# An antibody Fv against the RNA polymerase subunit sigma-70

The target is sigma-70 from Eubacteriales, possibly a single domain of it: MIDTIEKIKQGDLKAFEILFNEYKDKAFKTAYLITHNKDISEDIVQETFTACYLNIKKLKHPEYFKTWFYKILTRNAWKYSAKLKQEVAIDNIYDKVEEINFKNTQHNIEYFDNPTLNEEIKKLNINLQTTLILYYYNELTVKEIAKVMQCFEGTVKSRLHTARNKLKNALAENNFFMEGL

The starting design pairs a heavy and a light variable domain: VH: EVQLQESGPSLVKPSQTLSLTCSVTGDSKSSDEWSWIRKFPGNKLEYMGYIFFGGFRNYHPSLKSRISITRDTSKNQHYLQLSSVTTEDTATYYCANLPLIYWGEGTLVTVSA VL: DIVLTQSPATLSVTPGDSVSLSCRASQSDLIALHWYQQKSHESPRLLIKYEDELESGIPSRFSGSGSGTDFTLSINSVETEDFGMYFCQQASGGLATFGGGTKLEIK

This is the structural model for those sequences.
Amino acid sequence: MIDTIEKIKQGDLKAFEILFNEYKDKAFKTAYLITHNKDISEDIVQETFTACYLNIKKLKHPEYFKTWFYKILTRNAWKYSAKLKQEVAIDNIYDKVEEINFKNTQHNIEYFDNPTLNEEIKKLNINLQTTLILYYYNELTVKEIAKVMQCFEGTVKSRLHTARNKLKNALAENNFFMEGL
Amino acid sequence: EVQLQESGPSLVKPSQTLSLTCSVTGDSKSSDEWSWIRKFPGNKLEYMGYIFFGGFRNYHPSLKSRISITRDTSKNQHYLQLSSVTTEDTATYYCANLPLIYWGEGTLVTVSA
Amino acid sequence: DIVLTQSPATLSVTPGDSVSLSCRASQSDLIALHWYQQKSHESPRLLIKYEDELESGIPSRFSGSGSGTDFTLSINSVETEDFGMYFCQQASGGLATFGGGTKLEIK
């Protein structure tokens, strides 16, 4: 783990492949939960791992790799998510009939195995959404999320509280039971 | 010491495909991670794209429809193909490793009728 | 996309002068900034990596500084061999981008 990071700093591609295989599936699903686009998520993951390879020498303490990695991943996902929203708005002006095709999202990528819950998460602003994903899906601590999102731990706790309340209210209106929130 | 050398035509006609080869020699520790960069008249550098381990590729968005970067690890070579060239593609083309530490000598490619 | 703006475009100096070249980035988060020299008819050569780390084999008269969005390459006592183009380059996880360059020329 730490030895793997030190080998990567020396340009060892076999060590990098070990790191890639460990993080790739979680990284992809995290990117997908934020962007809701499979092809863009592949690009985000590839760019994130390339950034890690090129910049890993700046990581002075290998034990911080996880938060450093997710910081890069979320920044890339936010960049692409902003581009997608701009693109969809333009397409909606021209191709109103084709908006139905965007609704055919694959169930196999969804985090909670519940389409209604996932639709409600998508309605949250990007900060609430990202906080929720990092906490519940990626199982990061409040301290780690604060580092990833460059905010105070109190802000993370507040965002989790707000996100949970919004989900509870929305799902109660749909007669959905929310376990563990 | 890693050495890189570009090869290919110095003159290409508009609408044709530019094909360049980068040959790698020397004591290379790594790797199949390679970049293509070009320098336009007026000294503007443009990073065209790269190929990374496992066949990962990333291309400049303005080139994405007409660029291809590939490699042959058994020959220690990697390749650039740029289709449908115009006079605006006239530049000195460089290959480099992905971190941009080792650069080839560069090859001037002129696109003209 | 991260835009790098270099200034000045041209800097005319006499050997022995000390100079500073500027590179400004359009965003500060998660970038690494490197400096290259390119002399006439040569390939780019890495001078400074990670804002301020001198590359092995580069003379100590070269130094880098800066953080956030503002970065500087300094040359103490310019030598005749230092004339040429200087580029900054960023690594952020997307494709690398380069500044427009500063031409260091003899006065």

Numbering is sequential along each chain, and binder residues are labelled heavy or light. All structures and outcomes here are computed, so the effects are plausible predictions that no measurement has confirmed.

The Fv sits on a largely helical surface. In CDR-H2, heavy F52, F53 and F56 cover a patch that includes target F16, F20 and Y53. Heavy L98 and P99 rest against target L54, while light Y50 and E51 meet the polar stretch around target K57 and K58. Each variant is compared with the parent sequence, the best design up to that point.

## 1. Light G94P

Against the parent sequence, light G94P likely loses heavily on binding. This CDR-L3 glycine only grazes target E47, yet with proline the model finds no reliable pose. So faint a contact cannot explain the result; the loop may need a backbone shape that glycine permits.

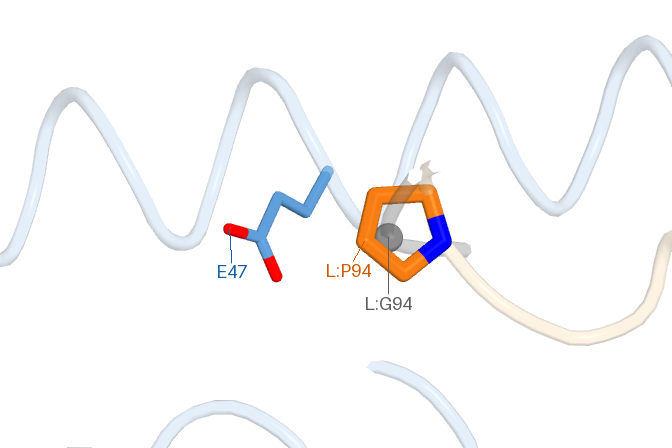
Light G94P beside target E47, with the old side chain gray, the new one orange and target residues blue. The close-ups each come from a single predicted structure, whose polar contacts are dashed; some don't hold up in repeat predictions, and the text doesn't count them.

## 2. Heavy F52Y

Once heavy F52Y is made, the predicted interaction is severely undermined. The CDR-H2 phenylalanine lies against target F16, T50 and Y53, whereas the tyrosine variant has no dependable placement. Only a hydroxyl is added, which suggests a snug, nonpolar site.

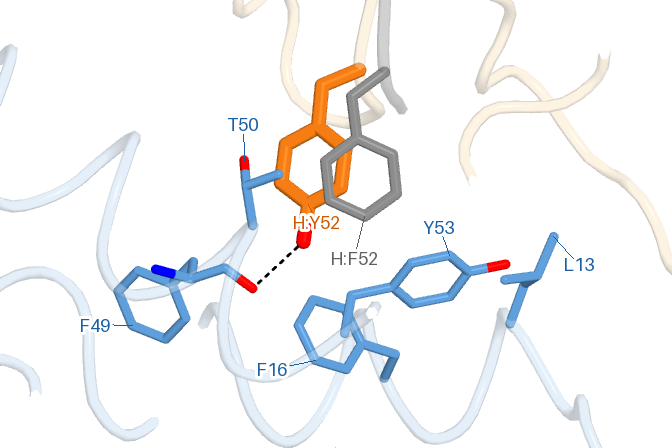
Heavy F52Y among target L13, F16, F49, T50 and Y53.

## 3. Heavy F52L, light Y50M and light G94K

The variant carrying heavy F52L, light Y50M and light G94K behaves in the model as a badly compromised binder, with no convincing pose. It gives up the heavy F52 ring, the light G94 glycine and the CDR-L2 tyrosine, which hydrogen-bonds to the target L54 backbone and lies along N55, K57 and K58. Any of these could be responsible.

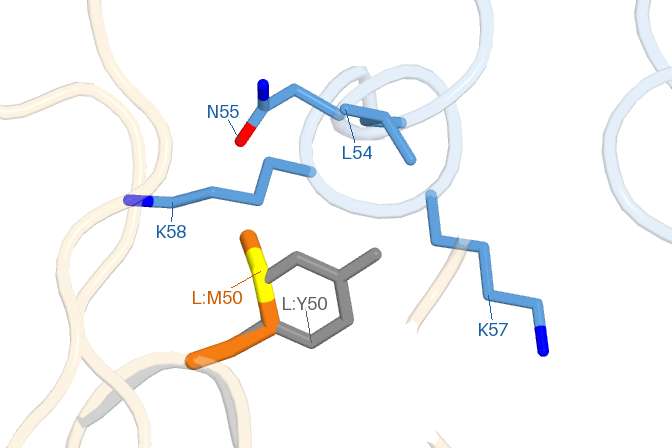
Light Y50M, overlaid on the parent's pose, near target L54, N55, K57 and K58.

## 4. Heavy E33Q, heavy G54F and light A91S

Against the parent sequence, heavy E33Q, heavy G54F and light A91S together likely win on binding by a wide margin. In CDR-H2, heavy G54 has no steady contact, but phenylalanine reaches target F16, E17 and F20, taking over the last two from heavy F53. In CDR-H1, heavy Q33 keeps the glutamate's hydrogen bond and packing with target Y53, without the charge. In CDR-L3, light S91 turns a glancing contact with target N55 into a backbone hydrogen bond.

Better coverage of the aromatic patch is a plausible cause, although no substitution is isolated. All three are carried forward.

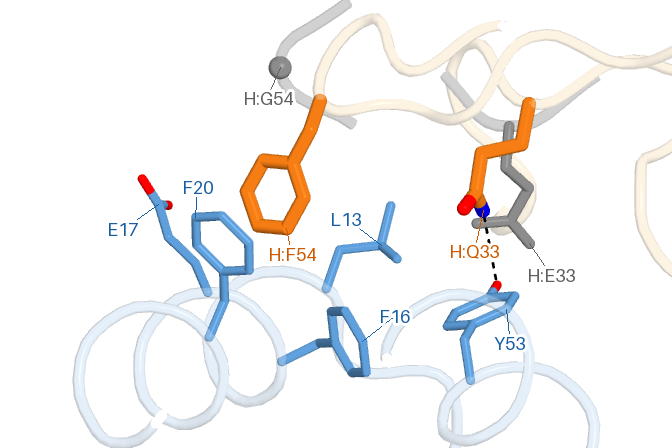
Heavy G54F and E33Q with target L13, F16, E17, F20 and Y53.

## 5. Light D29E, S92Y and G93D

Once light D29E, S92Y and G93D are made, the modelled interaction is weakened. All three original residues lie at the fringe of the interface. In CDR-L1, light E29 now hydrogen-bonds to target Q150; in CDR-L3, light Y92 meets target N55 and I72, and light D93 forms a salt bridge with target K79.

However, light I31 loses its packing on N55 and I72. The new contacts may not repay that displacement, and the parent is kept.

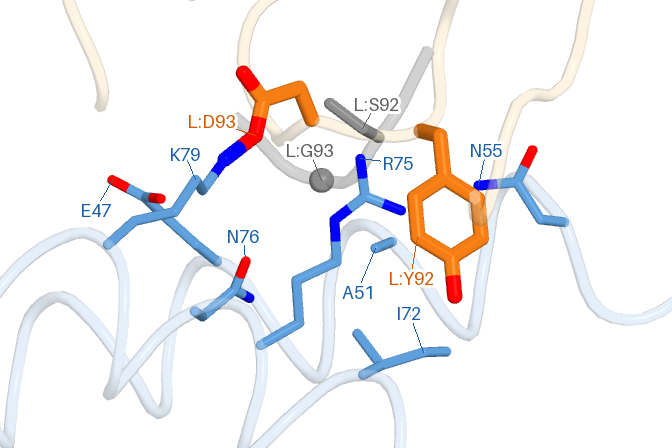
Light S92Y and G93D near target N55, I72, R75 and K79.

## 6. Heavy F52I, heavy F53V and light S91V

With heavy F52I, heavy F53V and light S91V, the variant is predicted to be a much poorer binder and cannot be placed reliably. In the parent, heavy F52 touches target F16 and Y53, heavy F53 touches L13 and F16, and light S91 bonds to N55. Smaller, branched side chains may cover the patch poorly, though the individual effects are unresolved.

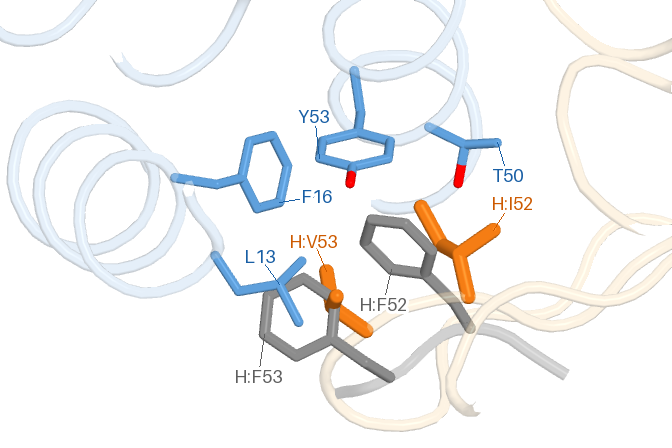
Heavy F52I and F53V facing target L13, F16, T50 and Y53.

## 7. Heavy F56P, heavy P99N and light G93Y

Against the parent sequence, heavy F56P, heavy P99N and light G93Y likely lose a great deal of binding. Proline at heavy 56 keeps target Q46 but no longer reaches F20, and asparagine at heavy 99 scarcely meets target L54. Light Y93 gains packing on target I72 and R75, and heavy K64 pairs with target D43. These peripheral gains apparently cannot replace the lost hydrophobic contacts.

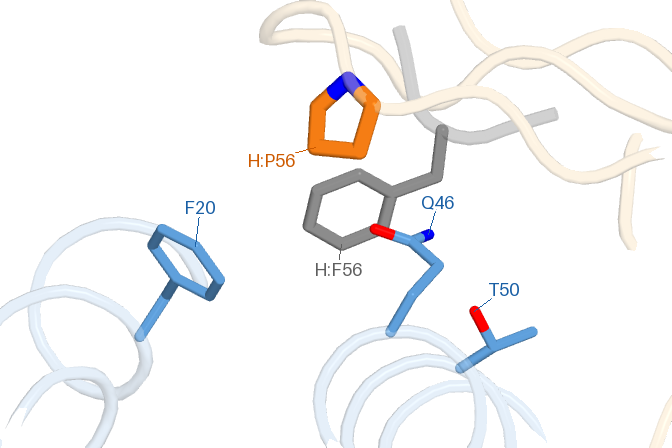
Heavy F56P beside target F20, Q46 and T50.

## 8. Heavy Q33Y and F52I

Once heavy Q33Y and F52I are made, the computed interaction is greatly undermined, and no credible pose emerges. Both original residues contact target Y53, the glutamine also by a hydrogen bond. Tyrosine may crowd this site, but F52I also appears in variant 6 and could suffice to explain the loss.

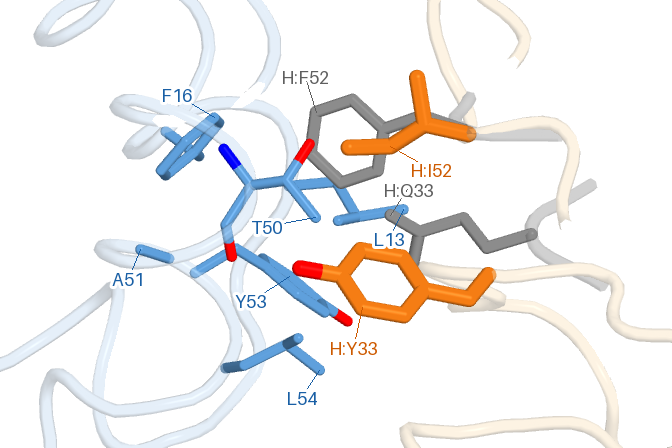
Heavy F52I and Q33Y, overlaid on the parent's pose, near target L13, F16, Y53 and L54.

## 9. Heavy F52Y, heavy N58L and light I31T

The combination of heavy F52Y, heavy N58L and light I31T gives a severely compromised binder in the model, again without a settled pose. Heavy N58, in CDR-H2, only brushes target E47, while light I31 offers target N55 and I72 a nonpolar surface that threonine would reduce. Since F52Y alone is so damaging in variant 2, little can be inferred about its companions.

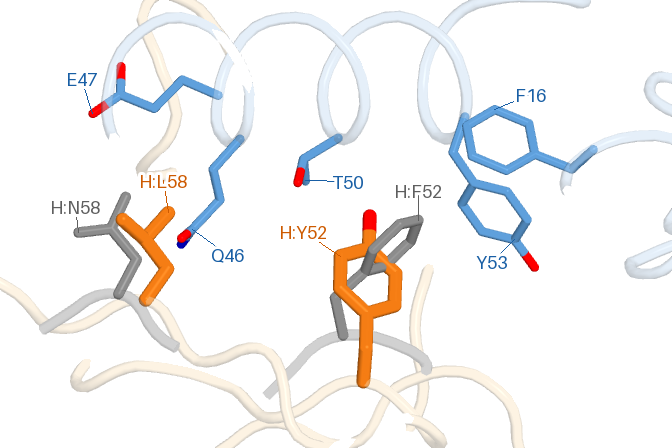
Heavy F52Y and N58L, overlaid on the parent's pose, near target F16, Q46, E47, T50 and Y53.

## 10. Light A32Q

Against the parent sequence, light A32Q likely binds far less well. The CDR-L1 alanine is just within reach of target N55 and K58, and glutamine leaves the Fv without a trustworthy pose. A residue that makes little contact may still have no room to grow.

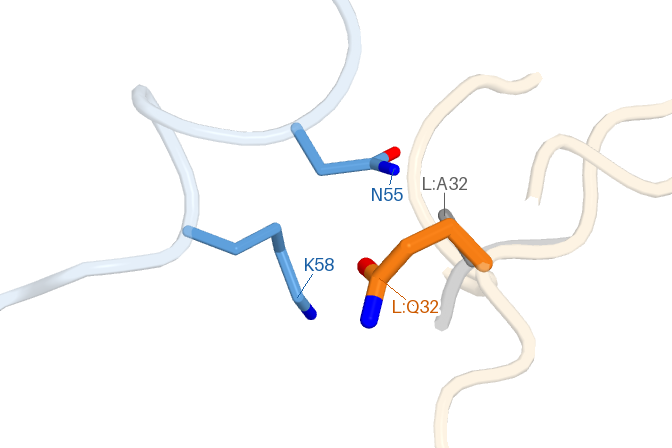
Light A32Q next to target N55 and K58.

## 11. Light Y50N

Once light Y50N is made, the predicted interaction is sharply weakened. Asparagine retains target K58 but loses the packing on K57 and the hydrogen bond to the L54 backbone. Light S91 also bonds differently to target N55. Tyrosine probably suits this site because its ring lies along the lysines' aliphatic stems while its hydroxyl reaches the main chain.

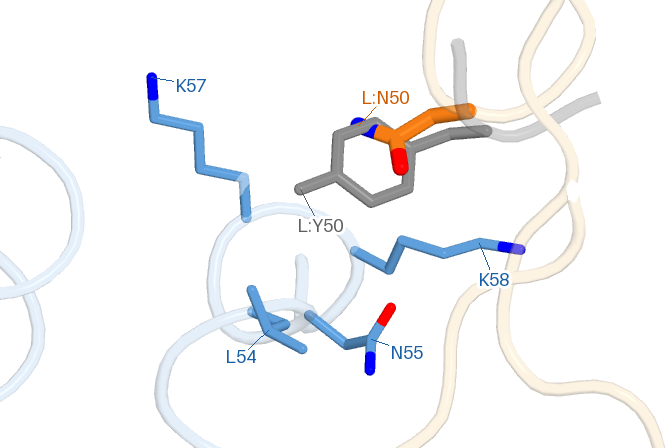
Light Y50N with target L54, N55, K57 and K58.

## 12. Heavy F53L

Variant heavy F53L behaves in the model as an improved binder. Leucine keeps target L13 and relinquishes F16, while heavy Y50 gains a hydrogen bond to target Q46 and light Y50 packs against target N55. With heavy F52 and F54 already covering F16, a smaller neighbour may let the Fv settle more closely. The substitution is carried forward.

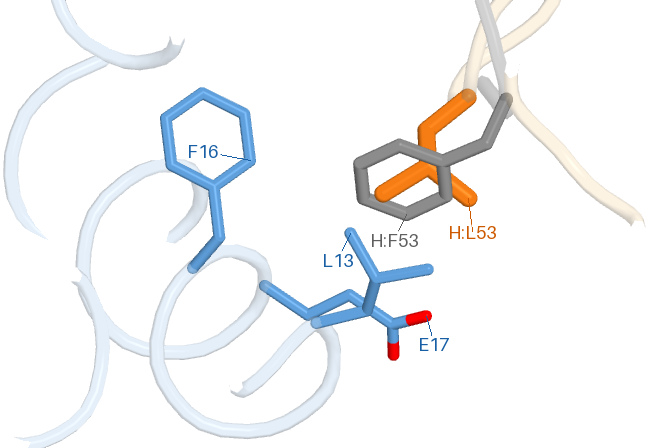
Heavy F53L near target L13, F16 and E17.

## 13. Heavy P99R and light I31M

Against the parent sequence, heavy P99R with light I31M likely wins on binding. In CDR-H3, proline's contact with target L54 gives way to an arginine that lies on target Y53 and hydrogen-bonds to the backbones of I8, K9 and Y53. Its long, donor-rich side chain suits main-chain carbonyls, despite the like charge of target K57 nearby.

Light M31 preserves the isoleucine's packing on target N55 and I72 and its backbone bond to K58, while light Y50 leaves N55. The contacts point toward the arginine, but neither substitution is tested alone. Both enter the parent sequence.

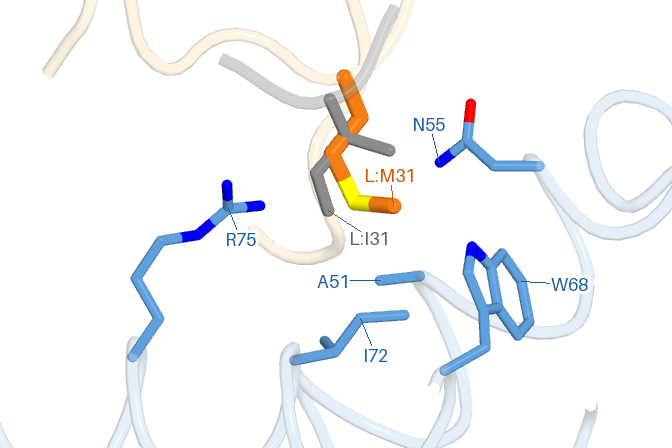
Light I31M among target A51, N55, W68, I72 and R75.

## 14. Light K49E

Once light K49E is made, the predicted interaction stays about as strong as the parent's. At this framework position, a like-charge encounter with target K57 becomes a salt bridge, and light Y50 regains target N55. The contacts do not explain the tie, though the cost of shedding water may offset the ion pair. Lysine is retained.

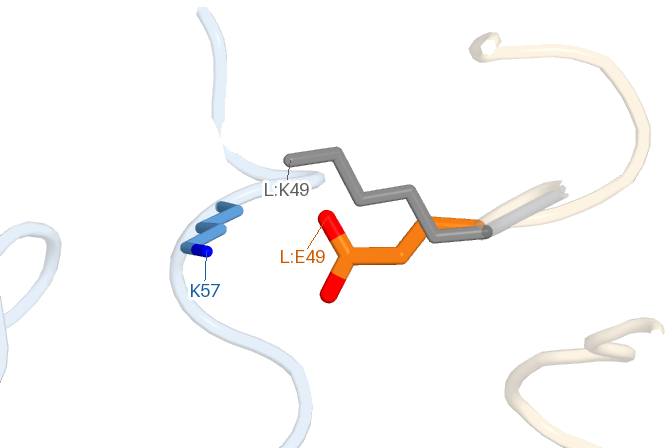
Light K49E opposite target K57.

## What the target asks of a binder

The best design overall comes from variant 13: VH: EVQLQESGPSLVKPSQTLSLTCSVTGDSKSSDQWSWIRKFPGNKLEYMGYIFLFGFRNYHPSLKSRISITRDTSKNQHYLQLSSVTTEDTATYYCANLRLIYWGEGTLVTVSA VL: DIVLTQSPATLSVTPGDSVSLSCRASQSDLMALHWYQQKSHESPRLLIKYEDELESGIPSRFSGSGSGTDFTLSINSVETEDFGMYFCQQSSGGLATFGGGTKLEIK

It carries heavy E33Q, F53L, G54F and P99R with light I31M and A91S. Its interface is modelled with confidence, and its predicted binding is far better than that of the starting design.

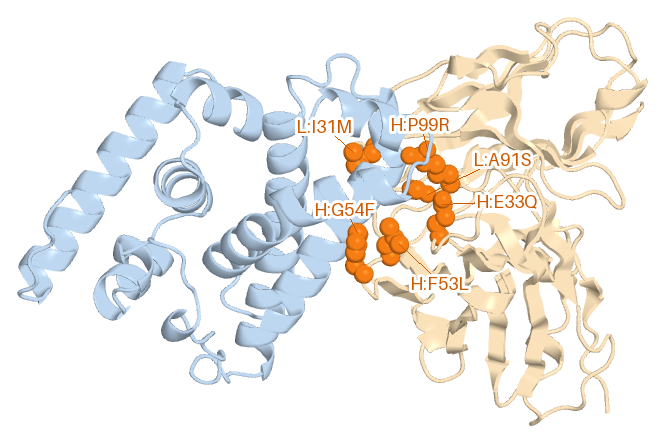
The final complex, with the target pale blue, the binder pale orange and side chains that differ from the start as orange spheres.

The predictions favor phenylalanines at heavy 52, 54 and 56 over the patch around target F16 and F20, with the smaller leucine at heavy 53 against L13. Target Y53 is best served, among these designs, by heavy F52, Q33, L98 and R99, which combine packing with hydrogen bonds. On the light chain, the model prefers tyrosine at 50 for the target L54 backbone and neighbouring lysines. The best design also keeps a nonpolar side chain at light 31 against target N55 and I72, and light E51 paired with target K58.

The same predictions argue against replacing heavy F52 or light Y50, putting proline at light 94, or enlarging light A32 to glutamine. They give no reason to trade established packing for contacts at the rim, or to assume that a new salt bridge will strengthen binding.